# Designing a minibinder against a cupin domain

The site on this cupin domain-containing protein, from a Chloroflexota bacterium, poses a problem of mixed chemistry. Strands, loops and a stretch of helix present hydrophobic side chains beside charges and exposed peptide groups. A binder must cover the nonpolar surface while replacing the hydrogen bonds that polar groups lose when water leaves.

Target sequence: MPSVRLSDLEPLELIAGVSARIASSENIMLSHVEFDEGCQVPEHRHPNEQCGIVISGRIRFTIAGEEHVVEAGDFFMIPPNEIHSAVAIDGPAVALDIFVPPRSDYLERRNQAFGG

Starting design, a helical minibinder of 93 residues: SKQKKMEELMKELERIKNSKASPEEKAKQLAALMQKLFDVHPEIKKHNGKAFDKRHKALMEEAEALGGEEREKKYQKIQKRNEVILQGYLDMQ

Structure prediction before any mutation:
């Protein structure tokens, strides 16, 4: 599937106030994430390497205990297994997350939410 | 302790999933369980908690406006949504 319209993807609410539209290839997952204002993804880690770009708004990442405010247009990088959190500040935010390898837990959650 | 409270939340989630309650009642029970999670995690209560409540209320109102089979299907979707969200928070622990 060489291209995917976001409007064709069902938003998966990952946690309250944070939802994602997910498209995945064999080796790479794209996750278009929308944060309501002030909503956060709590501290966690995963083996998948994560990077991306903030599309709109401002996101404060905490990565390895250090805060990084990432503005729209700017990149972020989170090494595999690194403890991190993210919060939309001063309004809602949108980001593209890229995971290598794909988050199998996200795929399972999508199947549970929309499958069957 | 926080860990003990989280374990109690996990047990209650499984009880609700396995109960014979209707999809509508399970959706309400899961929303109430989400409130208990927010009480354990005040850092997410203000914003994530508000976002959850606002969307849950809207979805329940949409379901109540439907009839028959469509209403029942909507309650099942709301129940499943609440299960997935709650499980996601629990898995981060």
């Amino acid at each position: 599937m060489p291209s995917v319209r976001l409007s064709d993807l069902e938003p998966l609410e990952l946690i309250a106030g944070v939802s994602a539209r997910i498209a995945s290839s064999e080796n790479i997952m794209l996750s278009h994430v929308e944060f309501d204002e002030g909503c956060q993804v709590p501290e966690h880690r995963h083996p998948n390497e994560q990077c991306g770009i903030v599309i709109s708004g401002r996101i404060r990442f905490t990565i390895a205990g250090e805060e990084h405010v990432v503005e729209a247009g700017d990149f972020f990088m989170i090494p595999p297994n690194e403890i991190h959190s993210a919060v939309a500040i001063d309004g809602p935010a949108v980001a593209l997350d890229i995971f290598v390898p794909p988050r199998s837990d996200y795929l399972e959650r999508r199947n549970q939410a929309f499958g069957g | 302790s926080k860990q003990k409270k989280m374990e109690e939340l996990m047990k209650e989630l499984e009880r609700i999933k396995n109960s014979k309650a209707s999809p509508e009642e399970k959706a309400k029970q899961l929303a109430a369980l989400m409130q208990k999670l927010f009480d354990v995690h005040p850092e997410i209560k203000k914003h994530n908690g508000k976002a959850f409540d606002k969307r849950h209320k809207a979805l329940m109102e949409e379901a109540e406006a439907l009839g028959g089979e469509e209403r029942e299907k909507k309650y099942q979707k709301i129940q499943k949504r609440n299960e997935v969200i709650l499980q996601g928070y629990l898995d981060m622990q």

All structures and binding effects described here are computed, and none is measured. Each round edits the running best, initially the starting design, and is compared with it. Residues belong to the binder unless labelled as the target's.

## Round 1: E43I + H47Q

E43I + H47Q is predicted to diminish binding. Both positions lie on helix 3. The backbone hydrogen bond from position 43 to target Q40 disappears. Q47 still lies against target G38 and C39 but lacks histidine's bond to the backbone of target E37. Losing polar contacts without replacement may explain the cost.

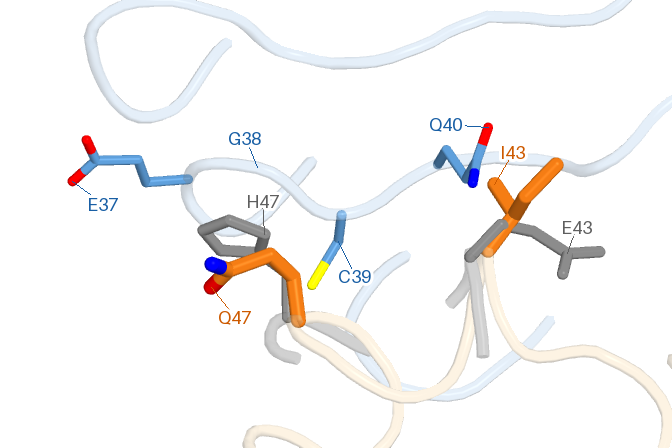
H47Q and E43I near target E37, G38, C39 and Q40, with old side chains gray, new ones orange and target residues blue. In every panel, a dashed line is a polar contact in that particular model; the description keeps to bonds found in a majority of the models.

## Round 2: A51K + I85K

A51K + I85K gives a much poorer predicted binder, which cannot be placed reliably on the target. A51, on helix 3, sat at the edge of contact, while I85, on helix 4, rested against target E13 and I15. Lysine could crowd the first site or put a charge against hydrophobic surface at the second.

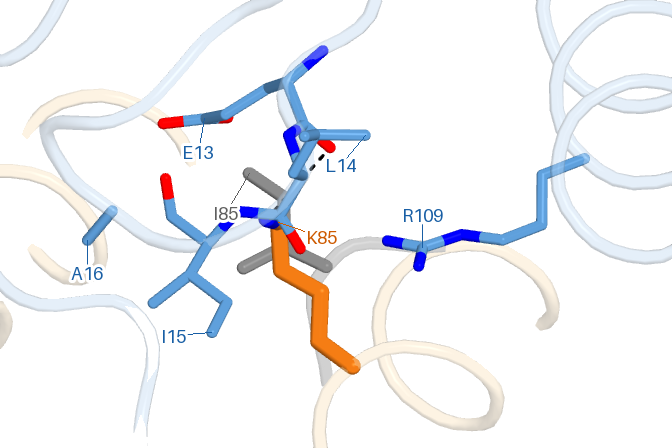
I85K near target E13, I15 and A16.

## Round 3: H47T + N48Y + F52L + V84S

The prediction for H47T + N48Y + F52L + V84S is strongly deleterious, and the binding geometry becomes uncertain. N48, on helix 3, had hydrogen-bonded to the backbones of target A16 and Q40, a job poorly suited to a bulky tyrosine. However, the other edits also alter contact residues, including V84 against the target helix.

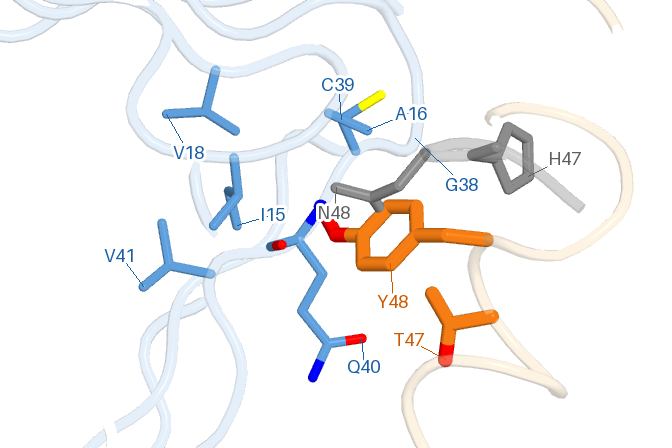
N48Y and H47T near target A16, G38, C39 and Q40.

## Round 4: N48A + R55E + R81L + V84P

Predicted binding falls sharply with N48A + R55E + R81L + V84P, and no dependable complex emerges. Alanine cannot make N48's side-chain hydrogen bonds, and leucine cannot make R81's salt bridge with target E13. E55 brings a like charge near that glutamate, and proline may distort helix 4. Any of these could contribute.

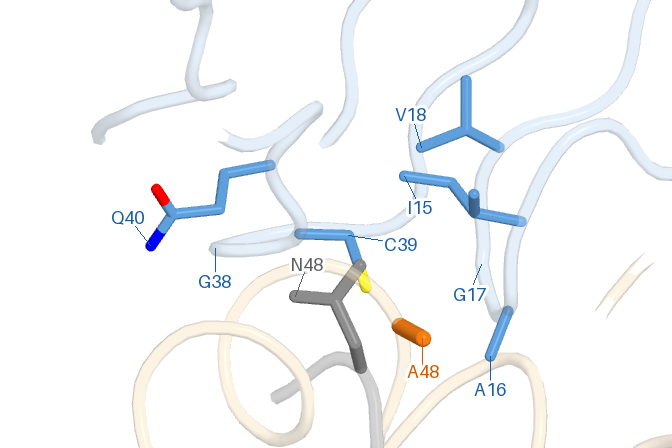
N48A, with the variant laid onto the earlier design's pose, near target A16, C39 and Q40.

## Round 5: E43D + F52L

E43D + F52L makes a poorer predicted binder. D43 hydrogen-bonds to target Q40, and L52 meets target A16 as phenylalanine did. Nearby, I44 shifts from target Q40 to P42, and H47 loses its contacts with target E37 and G38. These rearrangements offer no clear cause.

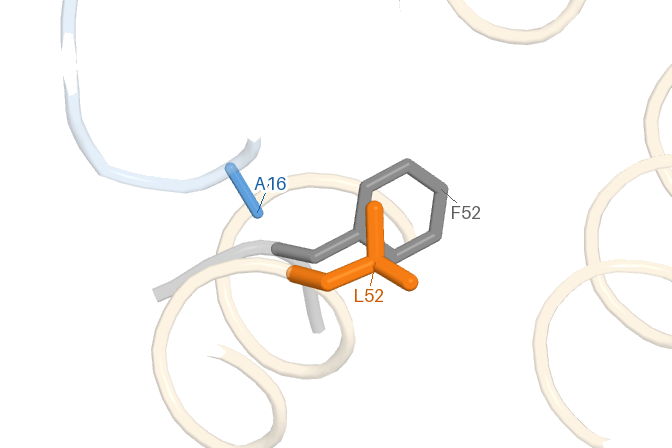
F52L beside target A16.

## Round 6: F38W + A51S + R55N + I85A

F38W + A51S + R55N + I85A is predicted to be deleterious. W38, on helix 2, reaches target A16, and S51 hydrogen-bonds to target D36. However, A85 no longer covers target I15, and both E43 and Y89 lose hydrogen bonds. The new contacts apparently fail to compensate.

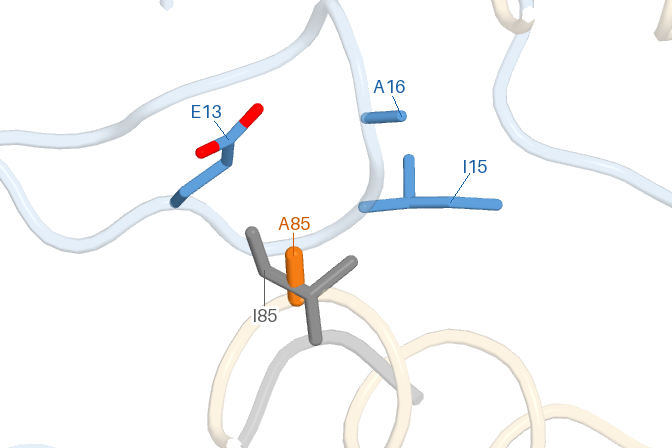
I85A near target E13, I15 and A16.

## Round 7: N48V + Y89W

With N48V + Y89W, predicted binding is greatly diminished and the docking is unreliable. Valine has no amide to offer the target backbone. Tryptophan replaces a helix 4 tyrosine that lay against target I15 and P42 and bonded to the backbone of target A16, so its larger ring may also fit badly.

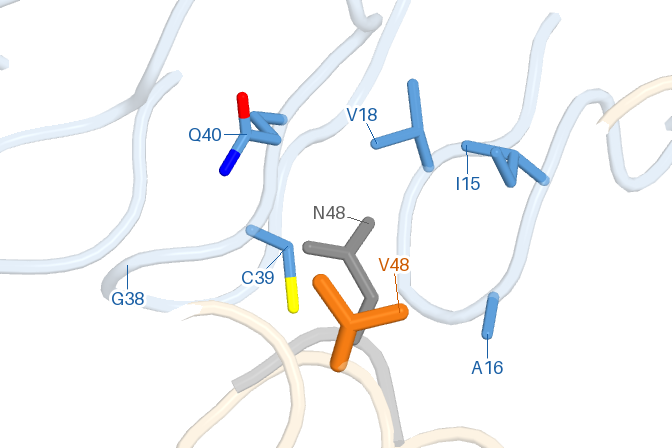
N48V near target A16, C39 and Q40.

## Round 8: R55L + K80Q + R81H + Y89F

R55L + K80Q + R81H + Y89F is a far poorer predicted binder. H81 exchanges the salt bridge to target E13 for a hydrogen bond and close contact, while L55 removes another positive charge near that acid. F89 keeps its hydrophobic contacts but has no hydroxyl for target A16. Helix 3 loses hydrogen bonds too, so weaker charge pairing is only one plausible cause.

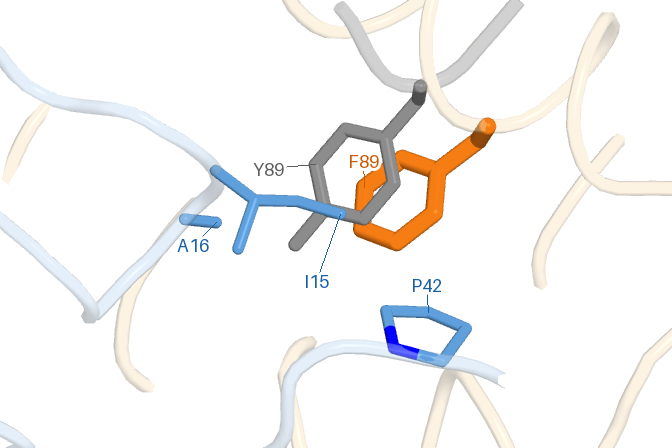
Y89F near target I15, A16 and P42.

## Round 9: N48E + M92F

N48E + M92F is predicted to be highly deleterious, leaving the binder's placement unresolved. Unlike asparagine, charged glutamate cannot donate a hydrogen bond to a backbone carbonyl, and it is costly to bury. On helix 4, a rigid ring replaces the flexible M92 that fitted against target V41, P42 and H44.

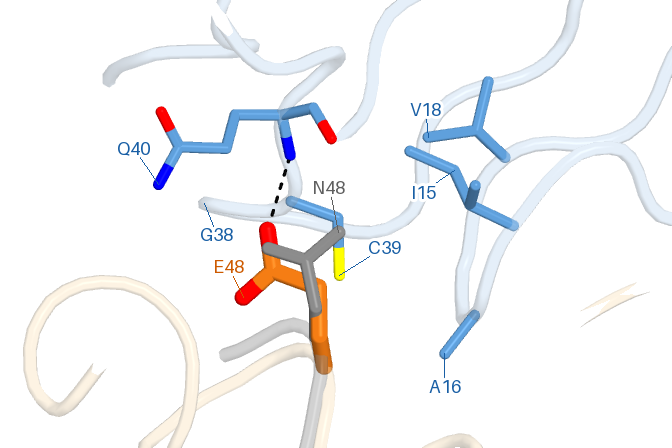
N48E near target A16, C39 and Q40.

## Round 10: I44E + N48Q + F52V + G88S

I44E + N48Q + F52V + G88S lowers predicted binding. Q48 preserves the bonds to the backbones of target A16 and Q40, suggesting that an amide suits this spot. E44 and S88 gain hydrogen bonds to target Q40 and R109, respectively. Yet positions 48 and 52 fit less closely against target A16, and V84 leaves target A113, so looser packing may outweigh the polar gains.

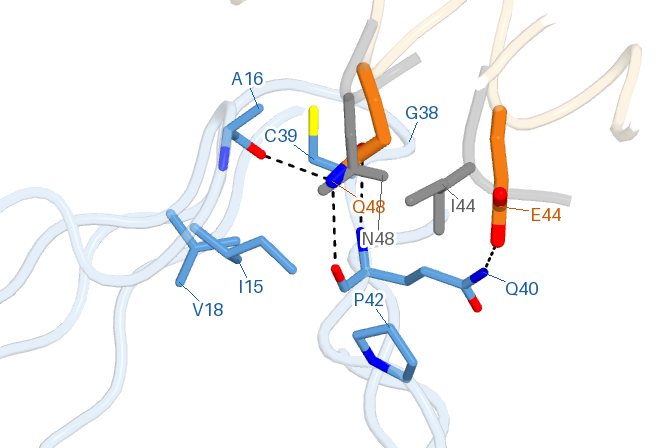
N48Q and I44E near target A16, C39, Q40 and P42.

## Round 11: A51Q + M92H

The pair A51Q + M92H is a poorer predicted binder. Q51 reaches target G17 and hydrogen-bonds to target D36, but H92 gives up methionine's snug fit against target V41, P42 and H44. The shorter, more polar histidine probably covers this patch less well.

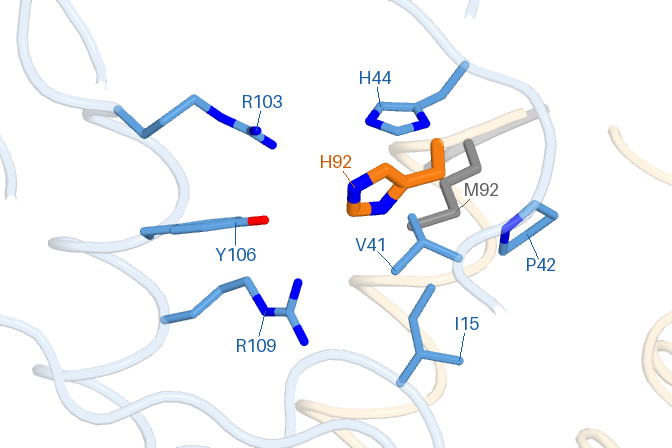
M92H near target V41, P42 and H44.

## Round 12: H47S + E69K

H47S + E69K is predicted to boost binding and becomes the running best. S47 stays against target G38 and C39 and hydrogen-bonds to the backbone of target G38 instead of E37. A small hydroxyl may suit this close approach, and the gain comes despite E43 losing its bond to target Q40. K69, on helix 4, makes no lasting target contact, although its charge reversal could contribute.

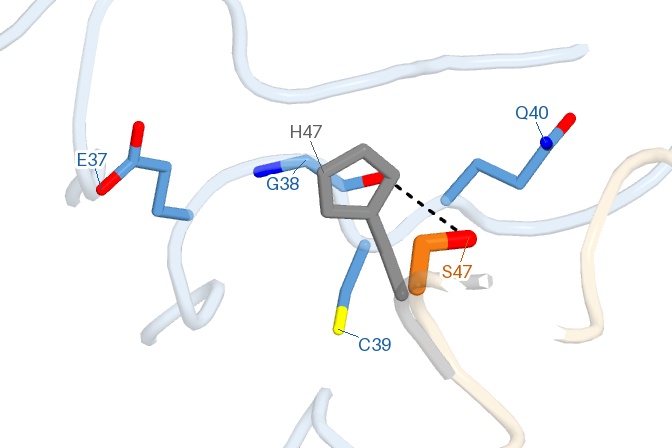
H47S near target E37, G38, C39 and Q40.

## Round 13: N48F + V84D

N48F + V84D greatly diminishes predicted binding, and no trustworthy arrangement is found. Phenylalanine adds bulk while removing the amide that bonded to the target backbone. V84 now only skirts target R109 and Q112, but aspartate there is a poor helix former and could add to the cost.

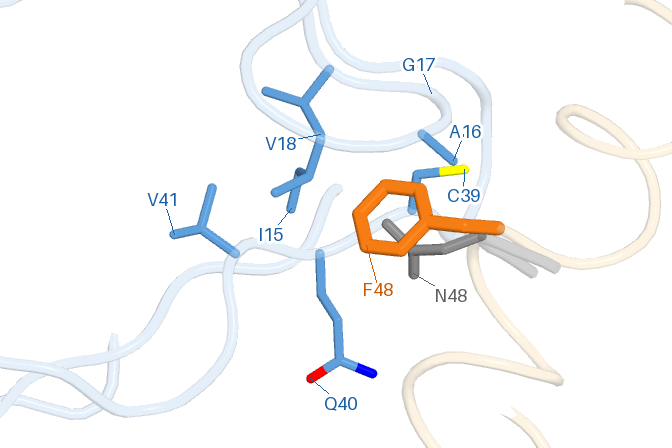
N48F, with the variant laid onto the earlier design's pose, near target A16, C39 and Q40.

## Round 14: E14Q + E43D + F52Y + I85F

E14Q + E43D + F52Y + I85F is predicted to be deleterious. Q14 is away from the interface, D43 remains marginal, and Y52 still meets target A16. F85 extends its reach from target E13 and I15 to A16, while N48 loses its close fit there. The larger ring may be crowding that loop.

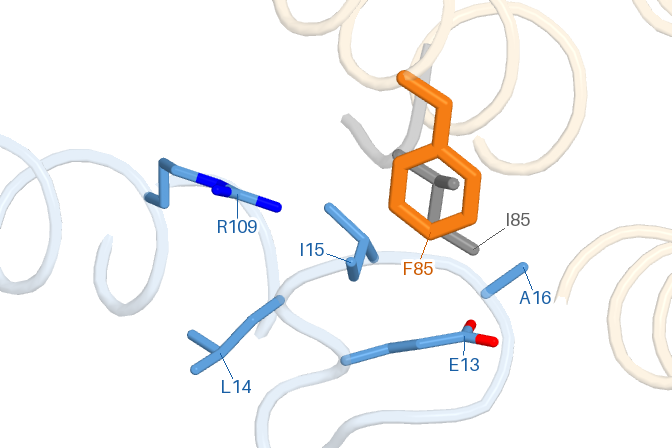
I85F near target E13, I15 and A16.

## Round 15: K80A + M92Y

Binding is predicted to weaken with K80A + M92Y. Y92 retains methionine's partners and adds target I15, while A80, on helix 4, loses lysine's contact with target Q112. That loss or an awkward ring fit could be responsible. Touching more residues does not ensure a better prediction.

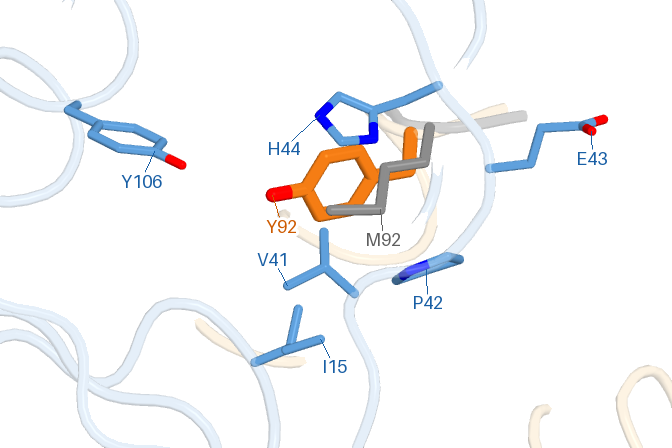
M92Y near target I15, V41, P42 and H44.

## Round 16: K50P + K74M

K50P + K74M yields a better predicted binder and is carried forward. Neither position holds a target contact before or after. Instead, S47 moves its hydrogen bond from target G38 to Q40, and I44 shifts from target Q40 to P42. Proline restricts the backbone and may reshape helix 3, though an effect of M74 on helix 4 cannot be excluded.

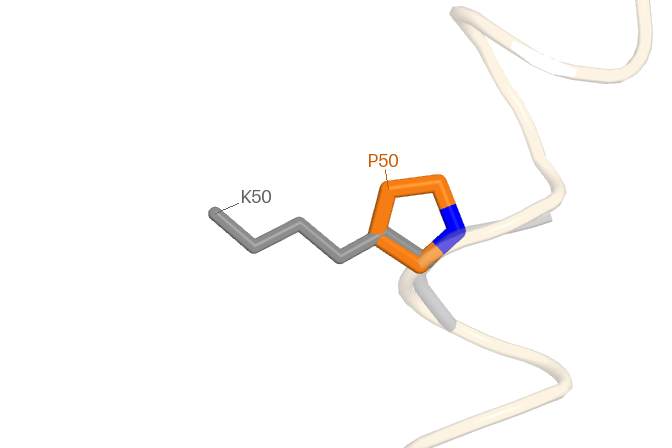
K50P, with no target residue close enough to be drawn.

## Round 17: F38Y + H41N + F52E + H56N

F38Y + H41N + F52E + H56N is predicted to be beneficial and becomes the running best. Y38 just brushes target I15 and A16, N41 and N56 make no stable target contact, and E52 lies against target A16 as phenylalanine did. The gain may be indirect: R55 forms a salt bridge with target E13, N48 meets target I15, and A51 settles against target A16. Y89 loses its hydrogen bond, so that bond appears dispensable here.

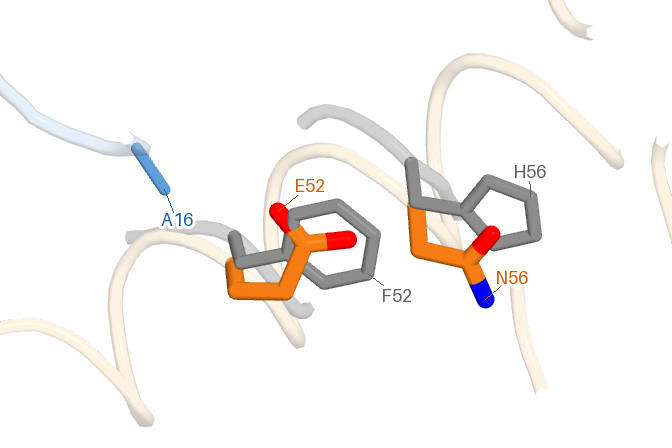
F52E and H56N, with target A16 drawn.

## Round 18: M10R + K80R

M10R + K80R is predicted to be neutral, so the running best stands. R10, on helix 1, stays clear of the target. R80 rests against target A113, whereas lysine only grazed target Q112. This extra contact brings no evident benefit.

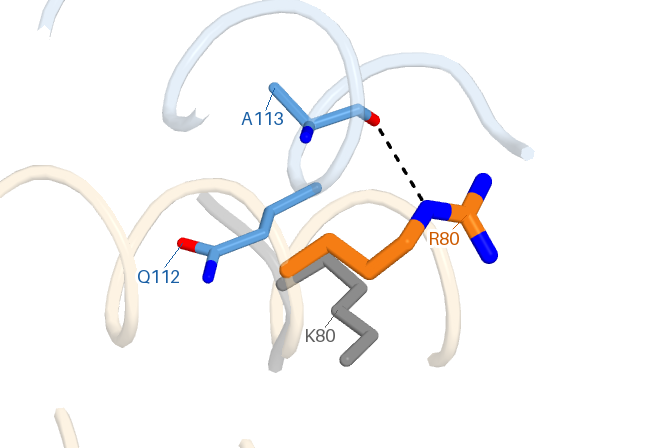
K80R near target Q112 and A113.

## The final design

The best design overall comes from round 17 and carries F38Y + H41N + H47S + K50P + F52E + H56N + E69K + K74M. It is a far better predicted binder than the starting design, and its interface is modelled with confidence.

Final sequence: SKQKKMEELMKELERIKNSKASPEEKAKQLAALMQKLYDVNPEIKKSNGPAEDKRNKALMEEAEALGGKEREKMYQKIQKRNEVILQGYLDMQ

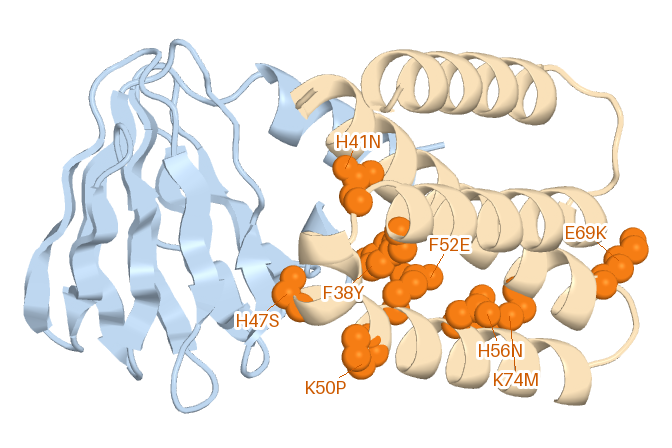
The final complex, with the target pale blue, the binder pale orange and side chains that differ from the start as orange spheres.

## What this target asks of a binder

The predictions favor an interface carried by helices 3 and 4. Because edits always came in groups, preferences at individual positions remain inferences.

The clearest is for an amide at position 48, where asparagine bonds to the backbones of target A16 and Q40. Glutamine keeps those bonds, whereas every variant with alanine, valine, glutamate, phenylalanine or tyrosine there loses reliable docking. Next door, the predictions favor a small hydrogen-bonding serine at 47. They also favor positive charge near target E13, supplied by R55 and R81.

Nonpolar and aromatic side chains complete the modelled fit: I44 against target Q40 and P42, A51 against target A16, V84 against the target helix, I85 beside target E13, Y89 against target P42, and M92 against target P42 and H44. Position 52 need not be aromatic, since glutamate maintains the contact with target A16.

The predictions argue against removing the amide at 48 or the positive charges near target E13, replacing I85 with a charged, tiny or bulky residue, and putting rings at 92. They also favor exploring residues outside direct contact, which may help the existing contact residues sit better against the target.